The target is the sulfur carrier subunit of molybdopterin synthase from Candidatus Hadarchaeia. Its binding site spans several strands, neighbouring loops and the glycine-rich C-terminal tail.

Target sequence: MKIKVTFYTRLKEFTGEAQTTVELEENGTVLDLMKKLAEKYGKPFEEYVLDPNQGIKPYIKVVAKAPATGEKLKDGSSVSILLDTDAFLKGRKEVEIYPIIGGG

Starting antibody Fv: VH: EVQLQQSGPELVKPGASVKISCKASGYTFTTYNMNWMKQSPEKSLEWIGEIDPGTGETTDNQKFKAKATLTVDKSSSTAYMQLKSLTSEDSAVYYCARYDLVYWGQGTSVTVSS VL: DIVLTQSPASLAVSLGQRATISCRASESLNEDEFDLLQWYQQKPGQPPKVLIYAESILISGVPARFSGSGSGTDFSLNIHPVEEDDIAMYFCQQSKKAPLTFGGGTKLEIK

Backbone model:
């Protein structure tokens, strides 16, 4: 399956681009996506988004934009949904990746 | 699945200390800072502070700096909060929560009675 | 410290209608492209449950009848249609600046 990925804020500095497309197996997870992106963009990106144990850093948020069936509002508008690290991406066409850092 | 299991209720006398535990499972303990919150019966939640379980470094709410000490034991994936010099104003439910604040412990009731 | 002021303190709404809960911050919660305000639901005897992250992002598994809006210092949580399961306390919370702070809460009841 193909997933369109949009990068926000500092992530664009590591990727050099605002968007890319990633191919995943049909059972691909958010973590699988992040690992493929780390392979594509190299060590500076990997160190920013993954911890040494290859888990996703907590300030990295992955948000779905094209909802699965039943996630739309009554008026038909799309909903932004925060995905967990082990969430399957089957049925998703687009994700956005945000580094959201607060607290001081 | 991610779980945060807190220690049981505490009934203590004024002036005593109590140490609340928060055992983490289902994720890599050192990846996420651990937060602690206080909820009094008629009050909103108050943030006590957070601890980096990899380094032991804390960020504390100044209001609780003299009251609460946050620690971790990496080998048991457990975070601790010690409350000292207890008064009736410390009677509350205390929560641990992972940095993303999606996963919360079940809460620990502390009752300080004379 | 950033003060969060919720209104109303309690709200009674008929089943199927809209509930709107407001949260006002003493300073802007904007950080880059985000407003760092969360919404929580809390039922008696339970820990808080996050519904909305960063102003309008729905947590996976939360019904889409919950929605967040606003920017800067003024934010709202909308529940439409209100269901019996929505009887709870609701809190806003900011994560822009330590110490993290919470609103005073809003009790939602069905009339």
């Amino acid at each position: 399956m193909k997933i369109k990925v949009t990068f926000y804020t500092r992530l664009k500095e590591f990727t050099g681009e605002a968007q890319t497309t990633v191919e995943l197996e049909e059972n691909g997870t958010v973590l699988d996506l992040m690992k493929k992106l780390a392979e594509k963009y190299g060590k500076p990106f990997e160190e920013y988004v993954l911890d040494p144990n290859q888990g996703i850093k907590p300030y990295i948020k992955v948000v779905a934009k094209a909802p699965a069936t039943g996630e739309k509002l009554k008026d038909g508008s799309s909903v932004s949904i925060l995905l967990d690290t082990d969430a399957f991406l089957k049925g998703r066409k687009e994700v956005e990746i945000y580094p959201i850092i607060g607290g001081g | 699945e991610v779980q945060l299991q807190q220690s049981g209720p505490e009934l203590v006398k004024p002036g005593a200390s109590v140490k609340i535990s928060c055992k983490a499972s289902g994720y890599t303990f050192t990846t996420y800072n651990m937060n602690w919150m206080k909820q009094s019966p008629e009050k909103s939640l108050e943030w006590i502070g957070e601890i980096d379980p990899g380094t032991g470094e804390t960020t504390d709410n100044q209001k609780f700096k003299a009251k609460a000490t946050l620690t971790v034991d990496k080998s048991s994936s457990t975070a601790y909060m010690q409350l000292k010099s207890l008064t009736s104003e410390d009677s509350a439910v205390y929560y641990c929560a992972r940095y993303d604040l999606v996963y919360w412990g079940q809460g620990t009731s502390v009752t300080v009675s004379s | 410290d950033i003060v969060l002021t919720q209104s109303p303190a309690s709200l009674a709404v008929s089943l199927g209608q809209r509930a709107t809960i407001s949260c006002r911050a003493s300073e802007s919660l904007n950080e880059d492209e985000f407003d760092l305000l969360q919404w929580y639901q809390q039922k008696p005897g339970q820990p808080p449950k996050v519904l909305i992250y960063a102003e309008s992002i729905l947590i996976s598994g939360v019904p889409a009848r919950f929605s967040g809006s606003g920017s800067g210092t003024d934010f709202s949580l909308n529940i439409h249609p209100v269901e019996e399961d929505d009887i709870a306390m609701y809190f806003c919370q900011q994560s822009k600046k330590a110490p993290l702070t919470f609103g005073g809460g809003t009790k939602l009841e069905i009339k």

Numbering runs sequentially along each chain, without an antibody scheme. All structures and binding effects here are model predictions, and experiments might show otherwise. Each trial modifies the current lead, initially the starting design.

## Trial 1: light L36N

Light L36, in CDR-L1, grazes target I100, I101 and G102. Assume L36N is introduced: is binding predicted to drop?

Result: Yes, it is predicted to drop sharply. The variant has no reliable placement on the target, perhaps because leucine supports the loop in a way polar asparagine cannot.

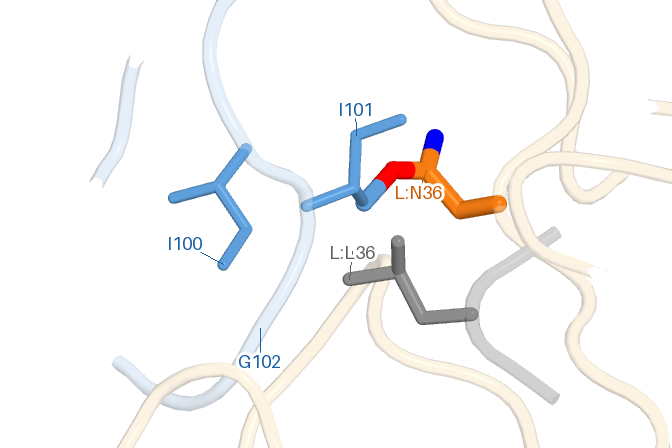
Light L36N, with the old side chain gray, the new one orange and target I100, I101 and G102 blue. The close-ups each come from a single predicted structure, whose polar contacts are dashed; the text goes by what most predictions agree on, which may be fewer bonds.

## Trial 2: light L36P

The same leucine, at the edge of the target's tail, becomes proline. Does L36P leave binding unchanged?

Result: No, predicted binding falls steeply, and the pose is uncertain. Proline restricts the backbone, but since asparagine also fails, losing leucine's shape may be the shared cause.

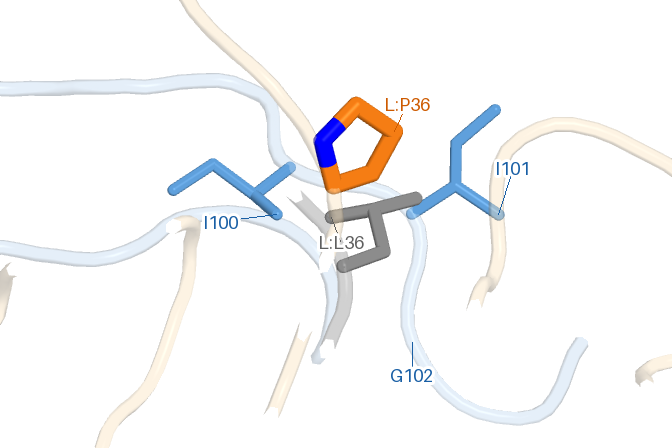
Light L36P beside target I100, I101 and G102.

## Trial 3: heavy T30F/Y32W

In CDR-H1, heavy T30 brushes target N53 and heavy Y32 rests on target P58. How would binding shift with T30F/Y32W?

Result: It is predicted to stay about level, so neither swap is kept. Heavy W32 reaches target K57 as well as P58, while heavy F30 remains marginal. Together, the larger side chains seem to add little.

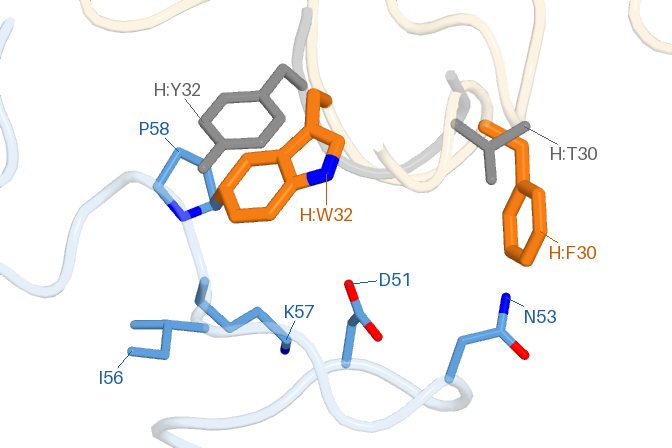
Heavy T30F/Y32W near target N53, K57 and P58.

## Trial 4: light A54S

Light A54, in CDR-L2, makes no lasting target contact. Would A54S hurt the binder's grip?

Result: Yes, modelled binding weakens greatly, with no dependable pose. Direct contacts do not explain this, though a hydroxyl may disturb the loop's own packing.

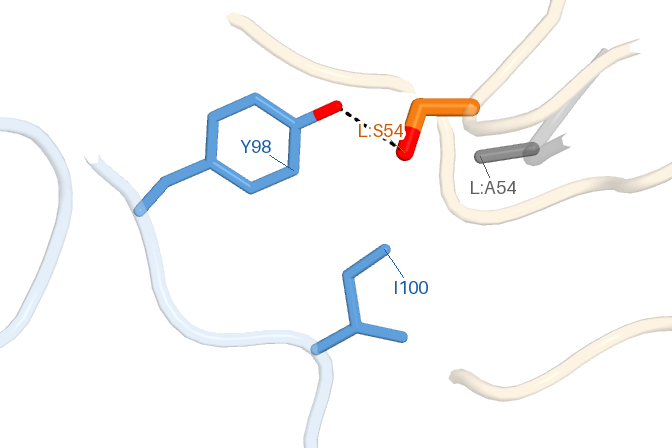
Light A54S with target Y98 and I100.

## Trial 5: light S56T

Light S56, also in CDR-L2, only skims target S80. What would you anticipate from S56T?

Result: A large predicted decline. No clear binding mode emerges, possibly because branched threonine fits this loop's conformation poorly.

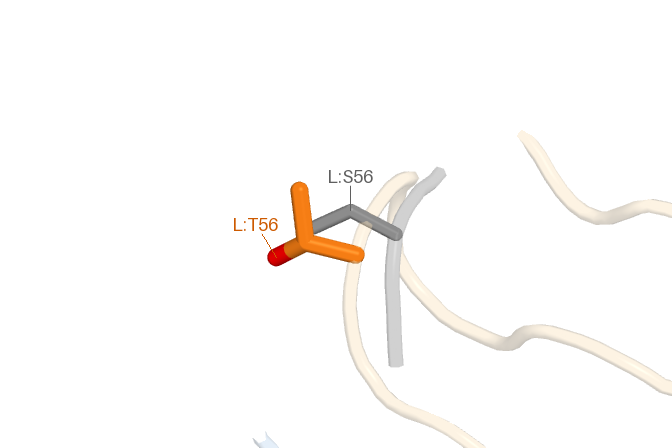
Light S56T, with no target residue close enough to draw.

## Trial 6: light A54G

Light A54, which lacks a steady target partner, now loses its methyl group. How does A54G compare with the current lead?

Result: It is predicted to do far worse, and its placement is unresolved. With both serine and glycine failing, alanine's small nonpolar group may help shape CDR-L2.

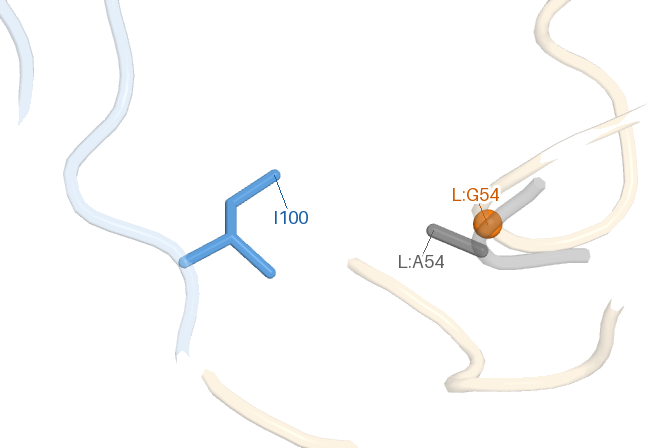
Light A54G with target I100.

## Trial 7: light Y53R/L58V

Light Y53, a framework residue, lies against target K61 and L82. Light L58 contacts target V79 and forms backbone hydrogen bonds with target S80 and L82. Assuming Y53R/L58V is introduced, is binding predicted to drop?

Result: Yes, a severe drop is predicted, without a trustworthy pose. Arginine might repel target K61, and valine might pack less well, but the effects cannot be separated.

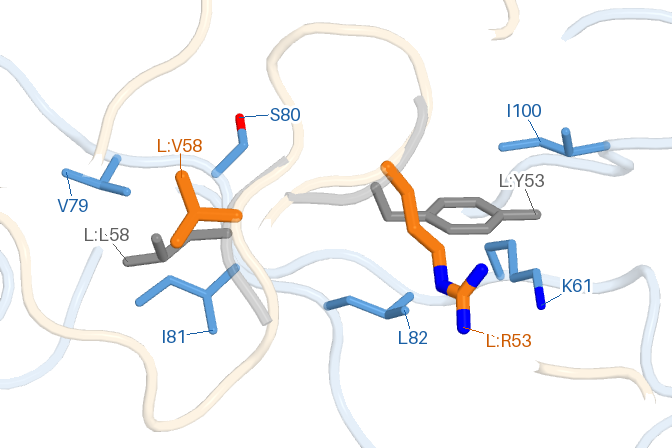
Light Y53R/L58V laid onto the earlier pose, near target K61, V79, S80 and L82.

## Trial 8: light S60I

Light S60, in CDR-L2, pairs backbone to backbone with target L82. Does S60I leave binding unchanged?

Result: No, predicted binding goes up, and the variant becomes the current lead. Isoleucine keeps the hydrogen bond and adds packing against target I81, probably covering hydrophobic surface that serine leaves open.

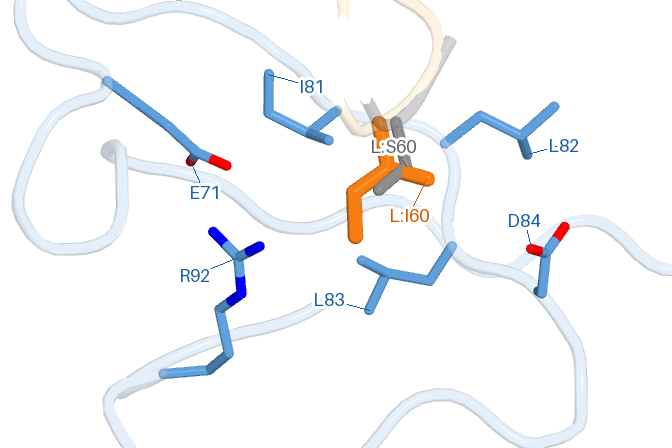
Light S60I beside target I81, L82 and L83.

## Trial 9: heavy T28Y/light I57L

Heavy T28 is barely within reach of target N53, while light I57 sits against target V63, S80, I81 and L82. How would binding shift with heavy T28Y/light I57L?

Result: It is predicted to strengthen, and both swaps carry forward. Heavy Y28 now leans on target N53, while light L57 retains only target V63. The ring's longer reach may help, but neither swap can be credited alone.

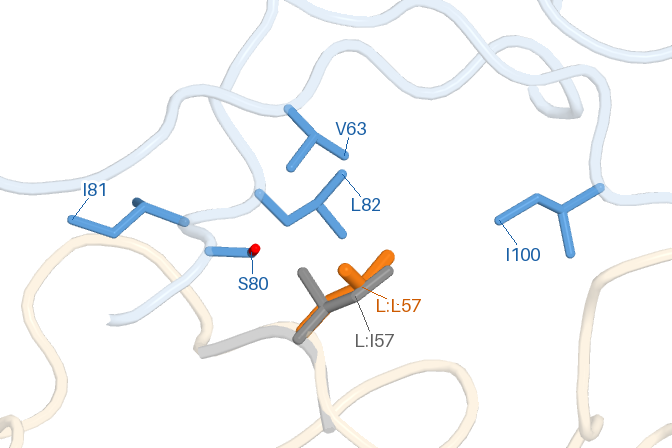
Light I57L near target V63, S80, I81 and L82.

## Trial 10: light E33L

Light E33, in CDR-L1, contacts target T9. Would E33L hurt the binder's grip?

Result: No, the modelled grip improves, and the swap joins the current lead. Leucine keeps target T9 and adds target Y8 and Y98, whose rings probably suit a hydrophobic neighbour better than a charged one.

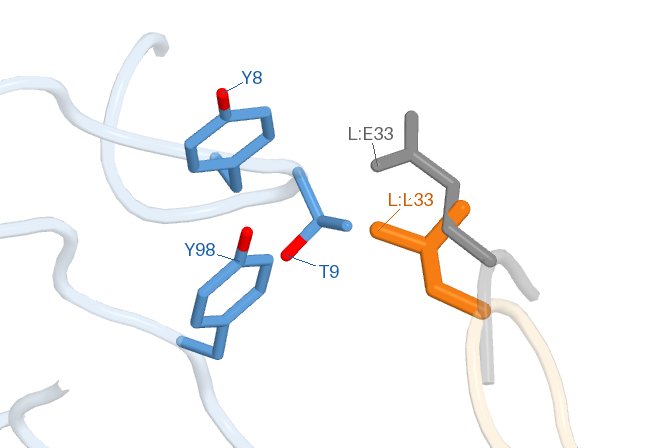
Light E33L with target Y8, T9 and Y98.

## Trial 11: light S95F

Light S95, in CDR-L3, shares a backbone hydrogen bond with target G103. What outcome would you expect from S95F?

Result: Essentially no predicted change, so serine stays. The bond persists, and phenylalanine meets target I100 and G102. Light Y53 also gains target I100, but light L58 loses target V79, so gains and losses may cancel.

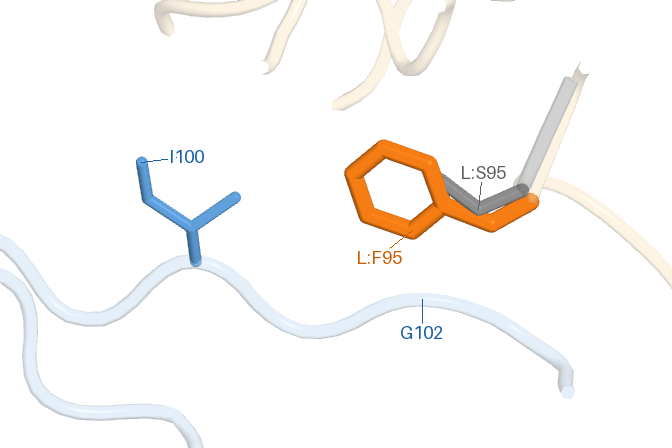
Light S95F beside target I100 and G102.

## Trial 12: heavy Y28T/light I60S

Heavy Y28 contacts target N53, while light I60 lies against target I81 and L83 and bonds to target L82. How does restoring the original residues, heavy Y28T/light I60S, compare with the current lead?

Result: It is predicted to fall far short. The pose shifts, light S60 loses steady contact and heavy T28 scarcely reaches target N53. Also lost are heavy T31's packing with target P58, heavy D100's salt bridge to target K61 and light K96's bond to target G103. One or both larger side chains probably anchor the pose.

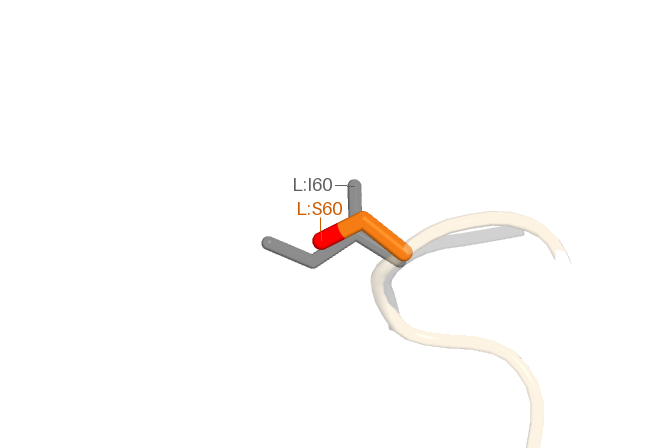
Light I60S, with the old binder laid onto the new pose and no target residue near enough to draw.

## Trial 13: heavy E50P

Heavy E50, in CDR-H2, lightly touches the target's terminal G104. Suppose E50P is introduced: is binding predicted to drop?

Result: No, it is predicted to stay roughly level, and the current lead stands. The faint contact disappears, suggesting it contributes little.

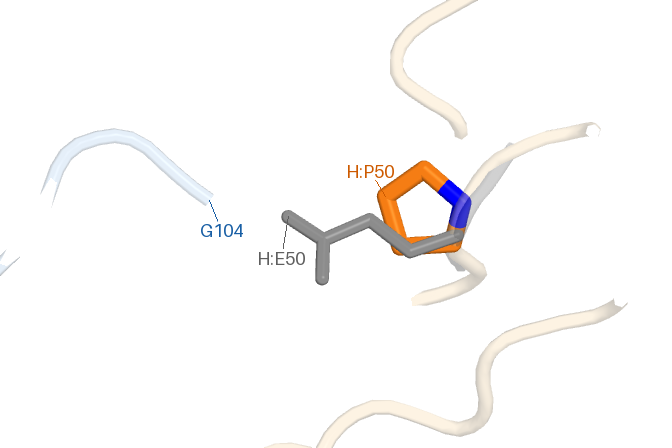
Heavy E50P near target G104.

## Trial 14: heavy Y28F

Heavy Y28 rests against target N53. Does removing its hydroxyl through Y28F leave binding unchanged?

Result: Yes, computed binding is about the same, and tyrosine is retained. Phenylalanine preserves the contact, so the ring appears sufficient.

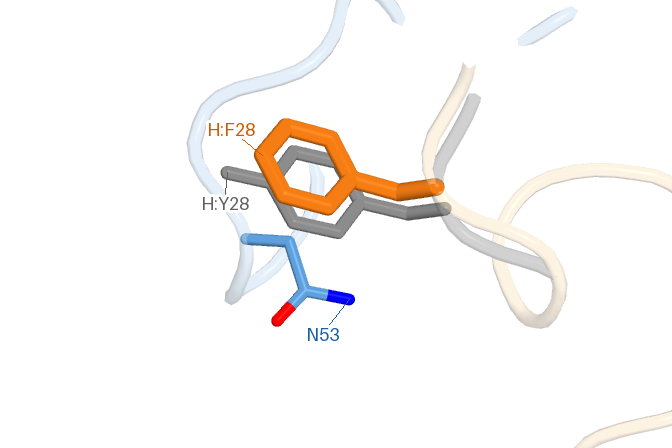
Heavy Y28F beside target N53.

## Trial 15: heavy Y32K

Heavy Y32 lies on target P58. How would binding shift if the binder took on Y32K?

Result: It is expected to weaken. Lysine forms a salt bridge with target D51 and a hydrogen bond to the backbone of target I56, but leaves P58. Heavy T31 loses its hydrogen bond to target D51 and its P58 contact, heavy D100 loses its salt bridge, and light R18 nears the like-charged target K74. The new polar bonds apparently cannot repay this disruption.

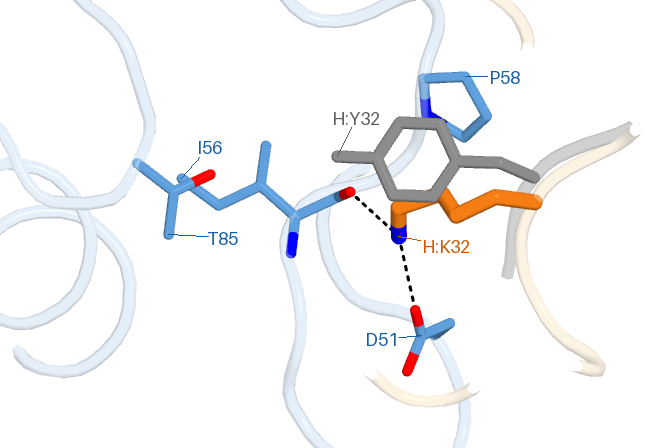
Heavy Y32K with target D51, I56 and P58.

## Trial 16: heavy D100V/light F34N

Heavy D100, in CDR-H3, forms a salt bridge with target K61, and light F34 nestles against target Y98 and I100. Would heavy D100V/light F34N hurt the grip?

Result: Yes, predicted binding weakens. Valine only brushes target K61, and asparagine keeps just target I100. Light L33 also loses target Y98, although light Y53 gains target I100. The lost charge pair, the reduced aromatic packing or both could be responsible.

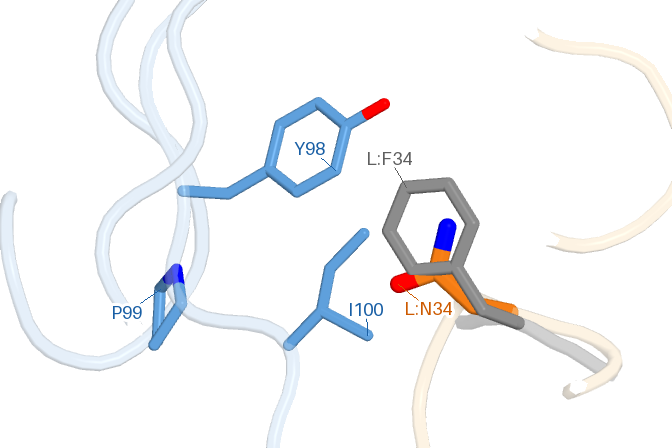
Light F34N near target Y98, P99 and I100.

## Trial 17: light K96R

Light K96, in CDR-L3, bonds through its backbone to target G103. If you tried K96R, what would you anticipate?

Result: Essentially no change in predicted binding, so lysine remains. Arginine keeps the charge and the backbone bond, which probably explains the tolerance.

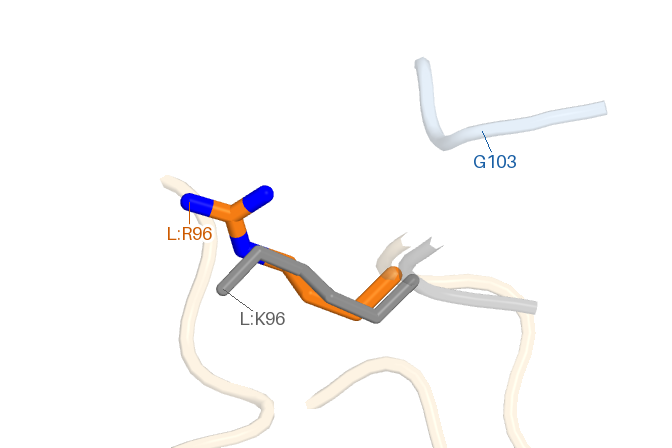
Light K96R beside target G103.

## Trial 18: light L57Q

Light L57 sits against target V63. How does L57Q fare against the current lead?

Result: It is predicted to do much worse, with no convincing pose. Isoleucine and leucine both fit here, suggesting that polar glutamine is a poor match for this hydrophobic spot.

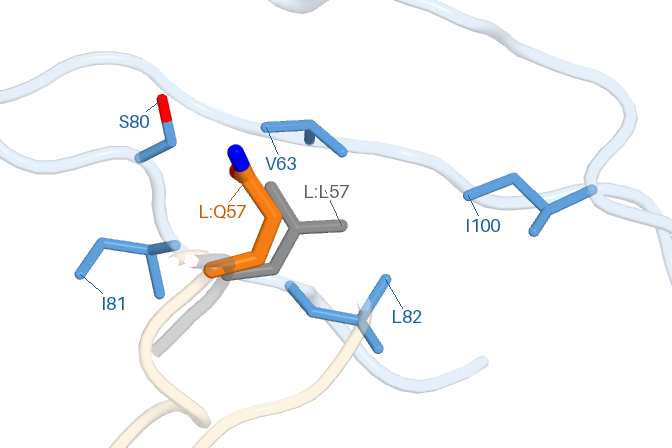
Light L57Q laid onto the earlier pose, near target V63, S80, I81 and L82.

## What the target wants

The best design carries heavy T28Y and light E33L/I57L/S60I, and is predicted to bind far better than the start.

Final sequence: VH: EVQLQQSGPELVKPGASVKISCKASGYYFTTYNMNWMKQSPEKSLEWIGEIDPGTGETTDNQKFKAKATLTVDKSSSTAYMQLKSLTSEDSAVYYCARYDLVYWGQGTSVTVSS VL: DIVLTQSPASLAVSLGQRATISCRASESLNEDLFDLLQWYQQKPGQPPKVLIYAESLLIIGVPARFSGSGSGTDFSLNIHPVEEDDIAMYFCQQSKKAPLTFGGGTKLEIK

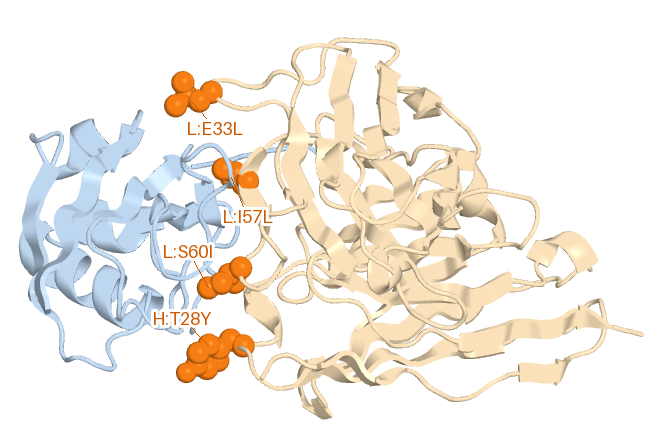
The final complex, with the target pale blue, the binder pale orange and side chains that differ from the start as orange spheres.

The predictions favor hydrophobic side chains around a set of backbone hydrogen bonds. Light L58 and I60 pair with the target's S80–L82 strand, with I60 also covering target I81 and L83 and light L57 meeting target V63. Light L33 and F34 supply nonpolar surface around target Y8, Y98 and I100. Light 95 and 96 hold the target's tail through their backbones and tolerate the swaps tried.

On the heavy chain, the favored arrangement has aromatic rings at 28 and 32, facing target N53 and P58 respectively. It also keeps heavy T31's hydrogen bond to target D51 and heavy D100's salt bridge to target K61, though neither is tested alone.

The predictions argue against glutamine at light 57, charged residues at light 33 or heavy 32, and the pairs light Y53R/L58V and heavy D100V/light F34N. They also favor leaving light L36, A54 and S56 alone: these hardly touch the target, yet every swap tried there carries a large predicted cost.